Scientist: The target is a Xanthomonas nucleotidyltransferase, possibly just one domain: MSLEVTSHRSAIRRLVASHGATNPRLVGAGSPNVDASILVDLKPGTSDADMTRLHAELEELLRGRIDLLTPRDVPARQRATLLQGVQVI

The starting binder is an antibody Fv: VH: QVQLVQSGAEVKKPGASVKVSCKASGYTDDGRIMHWVRQAPGQGLEWMGRINRSGRVTKYAPRLQDRVTMTRDTSTSTVYMELSSLRSEDTAVYYCARDDDKPPSIDYWGQGTTVTVSS VL: DVVMTQSPLSLPVTLGQPASISCKSSQSLVDSKGYNLLNWFQQRPGQSPRRLIYEASNRASGVPDRFSGSGSGTDFTLKISRVEAEDVGVYYCMQVVHFPHTFGQGTRLEIK

In silico complex, binder last:
């Protein structure tokens, strides 16, 4: 887990909750061209614009390039492996 | 100054594929969400989809999701849109367009790429 | 899909007179922070679209102050206080709240 993510756990949780999402988790497997990948679950009714804003605010908070994902953003054949490798934030 | 420069015009036969490139320059961000929007001759604008900063996450308009693929090469600041199984109704000008992020809105458009699908 | 309905679709205007374009959405465009995420674009003949207004009422950089946007929820308006010859073109509204994103049909502004 990145030290920047670990030191910002409370702020990340607040941003996620304030944008209609829950259960922020750090993906253990890295992705090229990003500093961290954060996986969230969407509450019913959360808009696409809410997620766009959340992504921008997380990058601002963490001062880095972040992937913001939901389980549906991961190809089905990789989803089970991804979910087993996460760390709860 | 932000610039989005797209690849040149294409003429294709039905059933073929086309891949349009969009190279971003003029800003220090490592890339923003990039949208693709098309405009058939004499028609309005149709949103096709978008790709996120890393290229890992794509969202496609449901009408096109079976035929469109968007990819990103962050090392060259270039985004690609590929449309397969082309039909005559796919004849259009294809635009890449950058998302502002804060606020979520398109702020800059590429010059457009004309794709003509004809027998 | 959220339907964006513009009116009028054709708008002939005398130079120097005001113009007004309506955009109505089939669903609210208010996000969780209370912002109205409705954008306006201008497409001059033969050119790519350019952003005029974002968040319903904010003028984009470099857009003349004769352009203004207003409205909330589902009803939005673009106004040009005094139409100039360079304003000829097609104007589109676009929503970015709901998936998939959708545009209005366009309003063609012409000088009579």
């Amino acid at each position: 887990m990145s030290l920047e993510v670990t030191s910002h756990r409370s702020a990340i949780r607040r941003l996620v909750a304030s944008h209609g999402a829950t259960n922020p988790r750090l993906v253990g497997a890295g992705s090229p061209n990003v500093d961290a990948s954060i996986l969230v679950d969407l509450k019913p009714g959360t808009s696409d614009a809410d997620m766009t804003r959340l992504h921008a605010e997380l990058e601002e908070l963490l001062r880095g390039r972040i992937d913001l994902l939901t389980p549906r953003d991961v190809p089905a054949r990789q989803r089970a492996t991804l979910l087993q490798g996460v760390q709860v934030i | 100054q932000v610039q989005l420069v797209q690849s040149g015009a294409e003429v294709k036969k039905p059933g073929a594929s086309v891949k349009v490139s969009c190279k971003a320059s003029g800003y220090t961000d490592d890339g923003r969400i990039m949208h693709w929007v098309r405009q058939a001759p004499g028609q309005g604008l149709e949103w096709m989809g978008r790709i996120n900063r890393s290229g890992r996450v794509t969202k496609y308009a449901p009408r096109l999701q079976d035929r469109v693929t968007m990819t990103r090469d962050t090392s060259t600041s270039t985004v690609y849109m590929e449309l397969s199984s082309l039909r005559s109704e796919d004849t259009a000008v294809y635009y890449c367009a950058r998302d502002d992020d804060k606020p979520p809105s398109i702020d800059y458009w590429g010059q457009g790429t004309t794709v003509t699908v004809s027998s | 899909d959220v339907v964006m309905t513009q009116s009028p679709l054709s708008l002939p205007v005398t130079l120097g007179q005001p113009a007004s374009i309506s955009c109505k959405s089939s669903q609210s465009l208010v996000d969780s922070k209370g912002y109205n995420l409705l954008n306006w674009f201008q497409q001059r003949p033969g050119q790519s679209p350019r952003r005029l207004i974002y968040e319903a009422s904010n003028r984009a950089s470099g857009v003349p102050d004769r352009f203004s946007g207003s409205g909330s929820g589902t009803d939005f308006t673009l106004k040009i206080s005094r139409v100039e010859a360079e304003d000829v073109g097609v104007y589109y509204c676009m929503q970015v709240v709901h998936f998939p994103h959708t545009f209005g049909q366009g309003t063609r502004l012409e000088i009579k």

How does it sit?

Colleague: Every structure and binding effect here is computed, not measured. Numbering runs sequentially along each chain. Heavy CDR2 meets target E59, D67 and D73, while heavy CDR3 lies against the helix carrying target T52 and A56. The light chain gathers around target D48, D50 and R53 on that same helix.

Scientist: Take that design as the reference. Light D31 forms a salt bridge with target R53. Does light D31R loosen the hold?

Colleague: Yes, the predicted hold is far weaker, and the reference stays. The arginine cannot be placed reliably. Reversing the charge probably turns attraction to target R53 into repulsion.

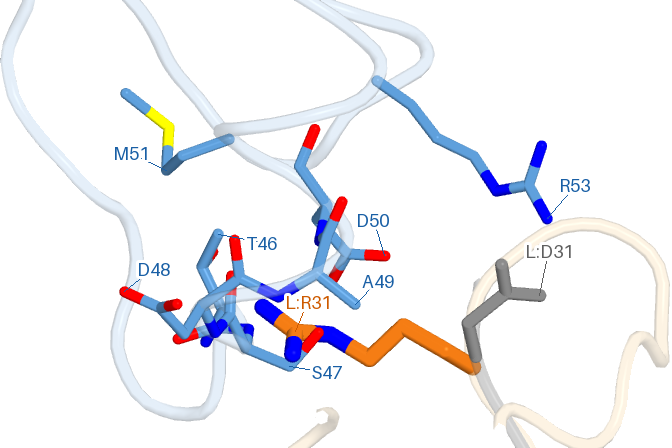
Light D31R is overlaid on the reference pose near target D48, D50 and R53, with the old side chain gray, the new one orange and target residues blue. Each close-up shows one of several predicted models, with close polar atoms joined by dashes; only those that persist from model to model count as bonds in the text.

Scientist: Heavy I33 has no lasting target contact. Would heavy I33L make a stronger or weaker binder?

Colleague: Neither, as predicted binding is comparable, so isoleucine stays. Leucine also makes no consistent contact, which may explain the tolerance, although light H101 stops resting against target D48.

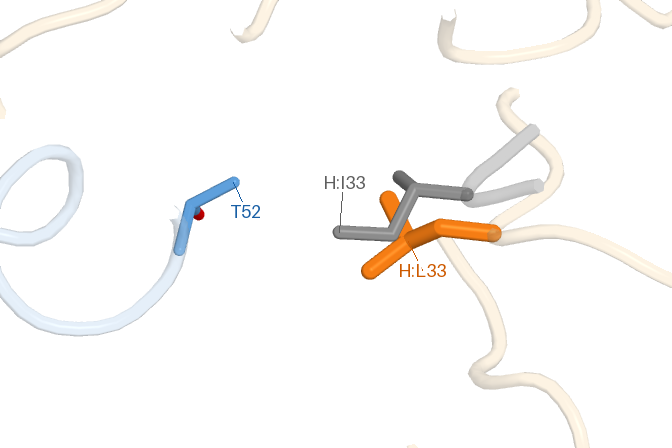
Heavy I33L is shown with target T52.

Scientist: Heavy R56 hydrogen-bonds to target S31 and S37, pairs with D67 and leans on L69. Explain what heavy R56L does.

Colleague: It impairs predicted binding and is dropped. The leucine's placement is uncertain, but its side chain offers neither charge nor hydrogen bonds, which probably suits this largely polar patch poorly.

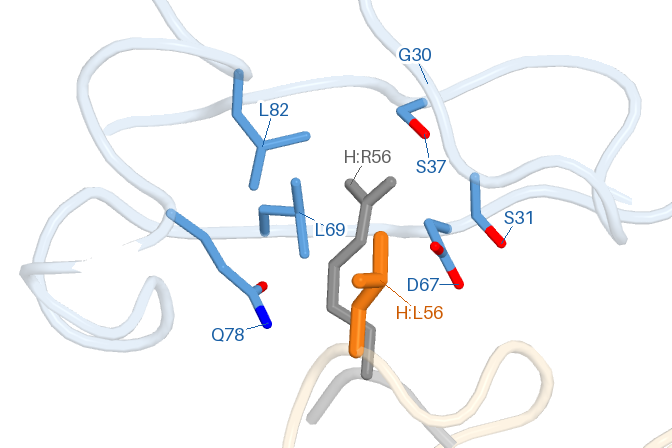
Heavy R56L is shown with target residues including S31, S37, D67 and L69.

Scientist: Light F99, in CDR3, makes no consistent contact. Does light F99L reduce the hold?

Colleague: No, the modelled hold becomes firmer, and this variant becomes the reference. Leucine settles against target D48, while light H101 gives up its packing there. The smaller side chain may fit better at the start of the helix.

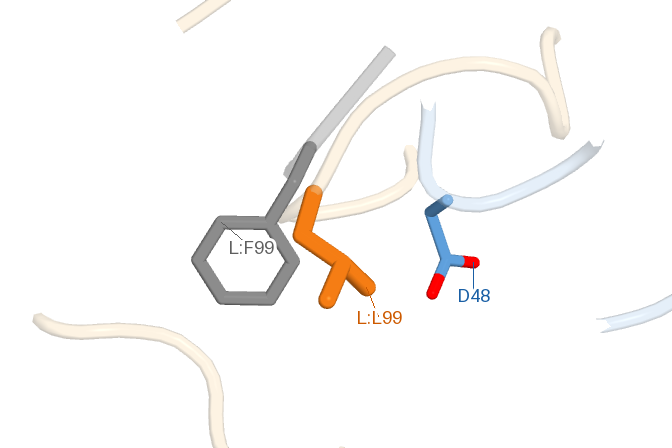
Light F99L is shown with target D48.

Scientist: Light V97 makes backbone-to-backbone hydrogen bonds with target D48 and A49, and rests against A49. Is light V97N stronger or weaker?

Colleague: Weaker in the prediction, so valine stays. Asparagine keeps the backbone bond to target D48 and hydrogen-bonds to S47, but loses its contacts with A49, which light L37 now touches. That exchange may be unfavorable in this setting.

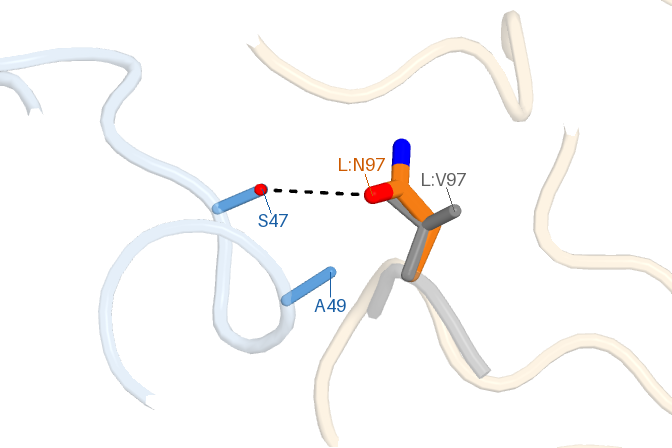
Light V97N is shown with target S47 and A49.

Scientist: Light L37, in CDR1, only grazes target A49 and R53 in the reference. What does light L37N do?

Colleague: It enhances predicted binding and joins the reference. Asparagine sits against target A49 and hydrogen-bonds to target R53, and heavy P104 now meets both. An amide probably suits that arginine better than leucine does. There are apparent costs: light D31 nears the like-charged target D50, light K33 stops packing against target R53, and light V97 loses its backbone bond to target A49.

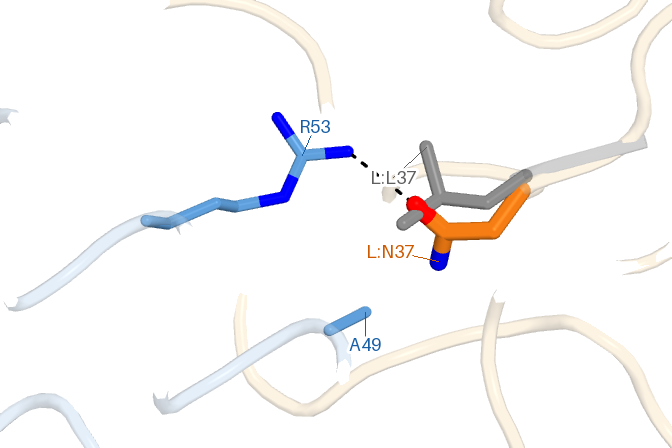
Light L37N is shown with target A49 and R53.

Scientist: Light V97 still bonds to the backbone of target D48 and touches A49. Does light V97N weaken the hold of this reference?

Colleague: No, the computed hold is about the same, and the swap is not kept. Asparagine retains only the backbone bond to target D48. Perhaps there is less to lose now that the bond to target A49 is already absent and light N37 covers that residue.

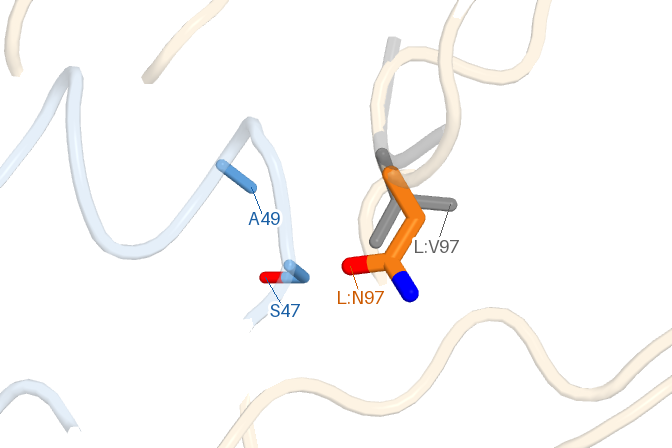
Light V97N, in the design carrying light N37, is shown with target S47 and A49.

Scientist: Heavy R53 forms a salt bridge with target E59 and lies against V34 and the like-charged R65. Would you call heavy R53L stronger or weaker?

Colleague: Weaker, as modelled, so arginine stays. Leucine preserves the packing but not the salt bridge, and light V97 loses its packing against target A49. Pairing with target E59 seems worth the nearby positive charge.

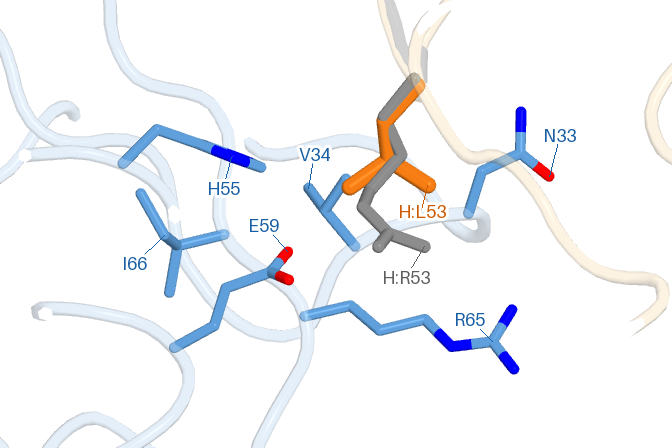
Heavy R53L is shown with target residues including V34, E59 and R65.

Scientist: Heavy V57 rests against target D73. Explain the effect of heavy V57Q.

Colleague: It impairs computed binding and is set aside. Glutamine keeps the contact and adds a hydrogen bond to target D73, so the contacts do not explain the loss. Ordering and desolvating a longer polar side chain may cost more than the bond returns.

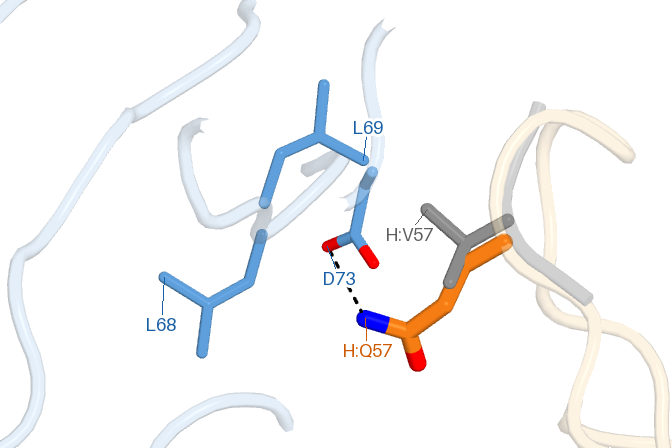
Heavy V57Q is shown with target L68, L69 and D73.

Scientist: Heavy P103, in CDR3, just brushes target R53. Does heavy P103V loosen the hold?

Colleague: No, the predicted hold is firmer, making this the reference. Valine itself only skims target T52 and R53. Elsewhere, heavy G31 and heavy R53 gain backbone hydrogen bonds with target N33, and light K33 bonds to target S18, while heavy R56 loses its contacts with target D67 and L69. Removing proline's constraint may let the binder settle differently.

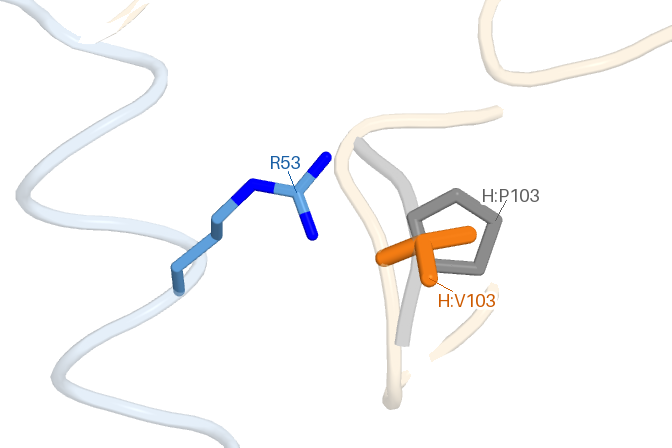
Heavy P103V is shown with target R53.

Scientist: Heavy R53 now has that bond to target N33 alongside its contacts with V34, E59 and R65. Is heavy R53D stronger or weaker?

Colleague: Weaker by prediction, so the reference stands. Aspartate hydrogen-bonds to target H55 but sits near the acidic E59 and D67. Heavy R56 regains its lost contacts, while the bonds to target N33 and S18 and heavy K102's salt bridge with target E60 disappear. As with leucine, losing the pairing with target E59 probably hurts, here with repulsion added.

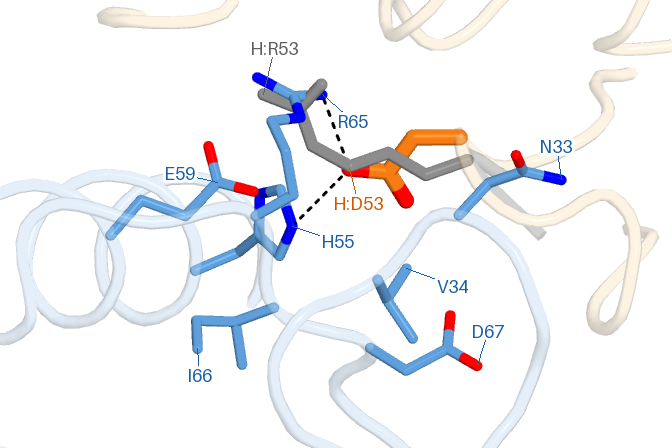
Heavy R53D is shown with target residues including H55, E59 and D67.

Scientist: Heavy D30 is now only in glancing contact with target R65. What does heavy D30Q do to binding?

Colleague: It leaves predicted binding essentially unchanged and is not adopted. Glutamine finds no lasting partner, and the links from heavy G31 to target N33 and heavy K102 to target E60 drop out. The aspartate probably contributes little in this pose.

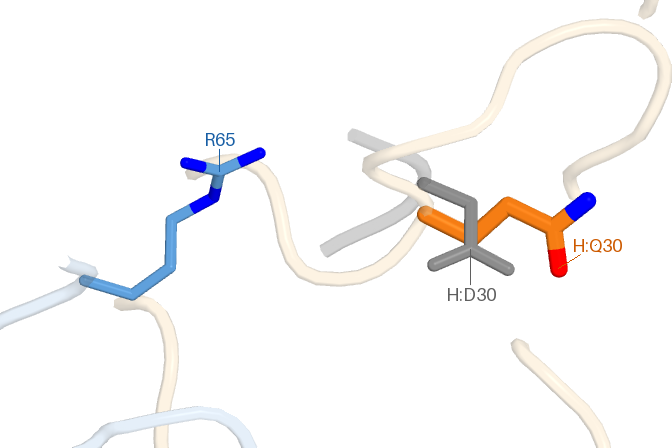
Heavy D30Q is shown with target R65.

Scientist: Light V96 grazes target D48 and A49. Does light V96M reduce the hold?

Colleague: No, the modelled hold is much the same, and valine stays. Methionine touches those residues just as lightly, suggesting a peripheral position. Light H101 regains packing against target D48, while the same heavy G31 and K102 links are lost.

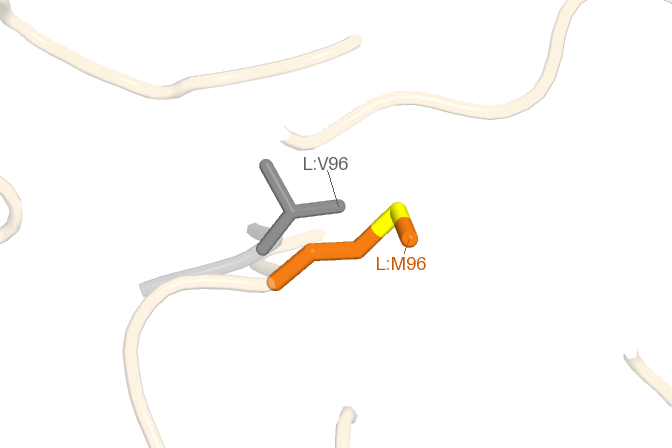
Light V96M is shown, with no target residue near enough to draw.

Scientist: Heavy D29 forms a salt bridge with target R65. Would heavy D29S be stronger or weaker?

Colleague: Neither, with comparable computed binding, so the reference is unchanged. Serine has no stable contact, but heavy D101 no longer sits near the like-charged target E59. That relief may offset the loss, or the bridge may be worth little.

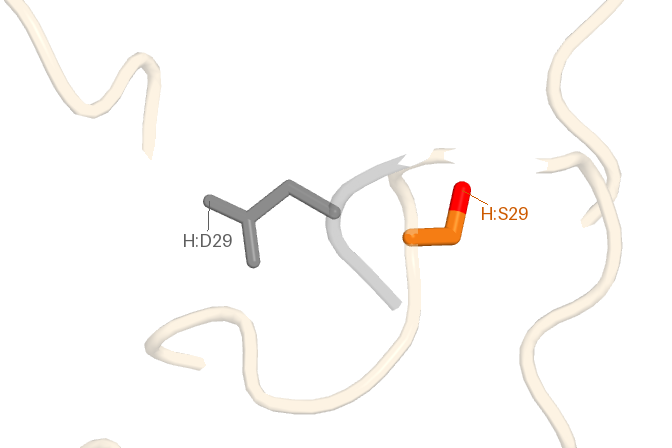
Heavy D29S is shown with the earlier binder overlaid on the new pose and no target residue within drawing range.

Scientist: Light S32 hydrogen-bonds to target D50 through both backbone and side chain. Explain what light S32P does.

Colleague: It impairs predicted binding and is dropped. Proline merely rests against target D50, and the links made by heavy G31, heavy K102 and light K33 to target N33, E60 and S18, respectively, vanish. The likely cause is that proline has neither a backbone NH nor a hydroxyl to donate a hydrogen bond.

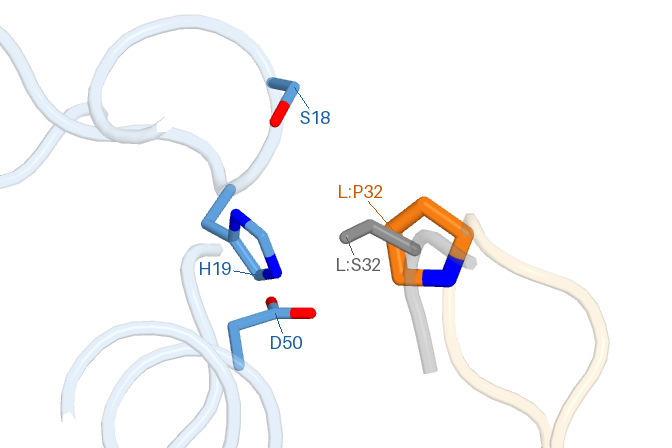
Light S32P is shown with target S18, H19 and D50.

Scientist: Which design comes out best overall?

Colleague: The one carrying light F99L + light L37N + heavy P103V, predicted to bind far better than the start, with a confidently modelled interface: VH: QVQLVQSGAEVKKPGASVKVSCKASGYTDDGRIMHWVRQAPGQGLEWMGRINRSGRVTKYAPRLQDRVTMTRDTSTSTVYMELSSLRSEDTAVYYCARDDDKVPSIDYWGQGTTVTVSS VL: DVVMTQSPLSLPVTLGQPASISCKSSQSLVDSKGYNNLNWFQQRPGQSPRRLIYEASNRASGVPDRFSGSGSGTDFTLKISRVEAEDVGVYYCMQVVHLPHTFGQGTRLEIK

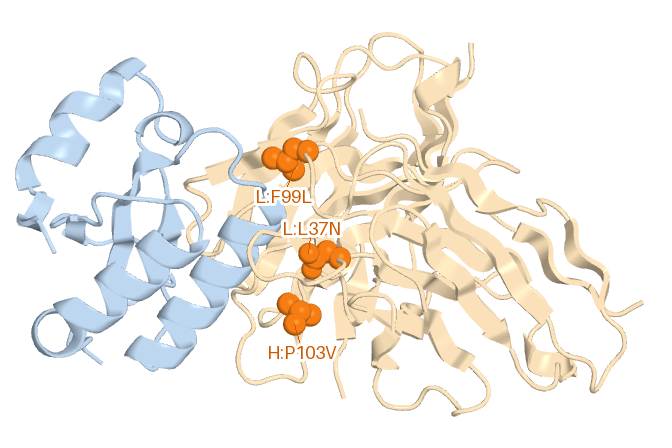
The whole final complex shows the target in pale blue, the binder in pale orange and side chains that differ from the start as orange spheres.

Scientist: So what does this target want from a binder?

Colleague: The predictions favor complementary charges and hydrogen bonds around its helix. Target R53 suits an acid at light 31 and an amide at light 37, supported by light Y35 and E55. Target D50 suits a hydrogen-bond donor at light 32. Target D48 takes leucine at light 99, alongside heavy R50 and the backbone of light 97.

On the heavy chain, they favor arginine at 53 facing target E59, arginine at 56 near target S31, compact valine at 57 against target D73, and valine over proline at 103. Heavy 29, 30 and 33 and light 96 tolerate the swaps tried, while asparagine at light 97 is neutral at best.

They disfavor reversing the charge at light 31 or heavy 53, leucine at heavy 53 or 56, and proline at light 32. An added hydrogen bond alone, as with glutamine at heavy 57, does not guarantee better predicted binding.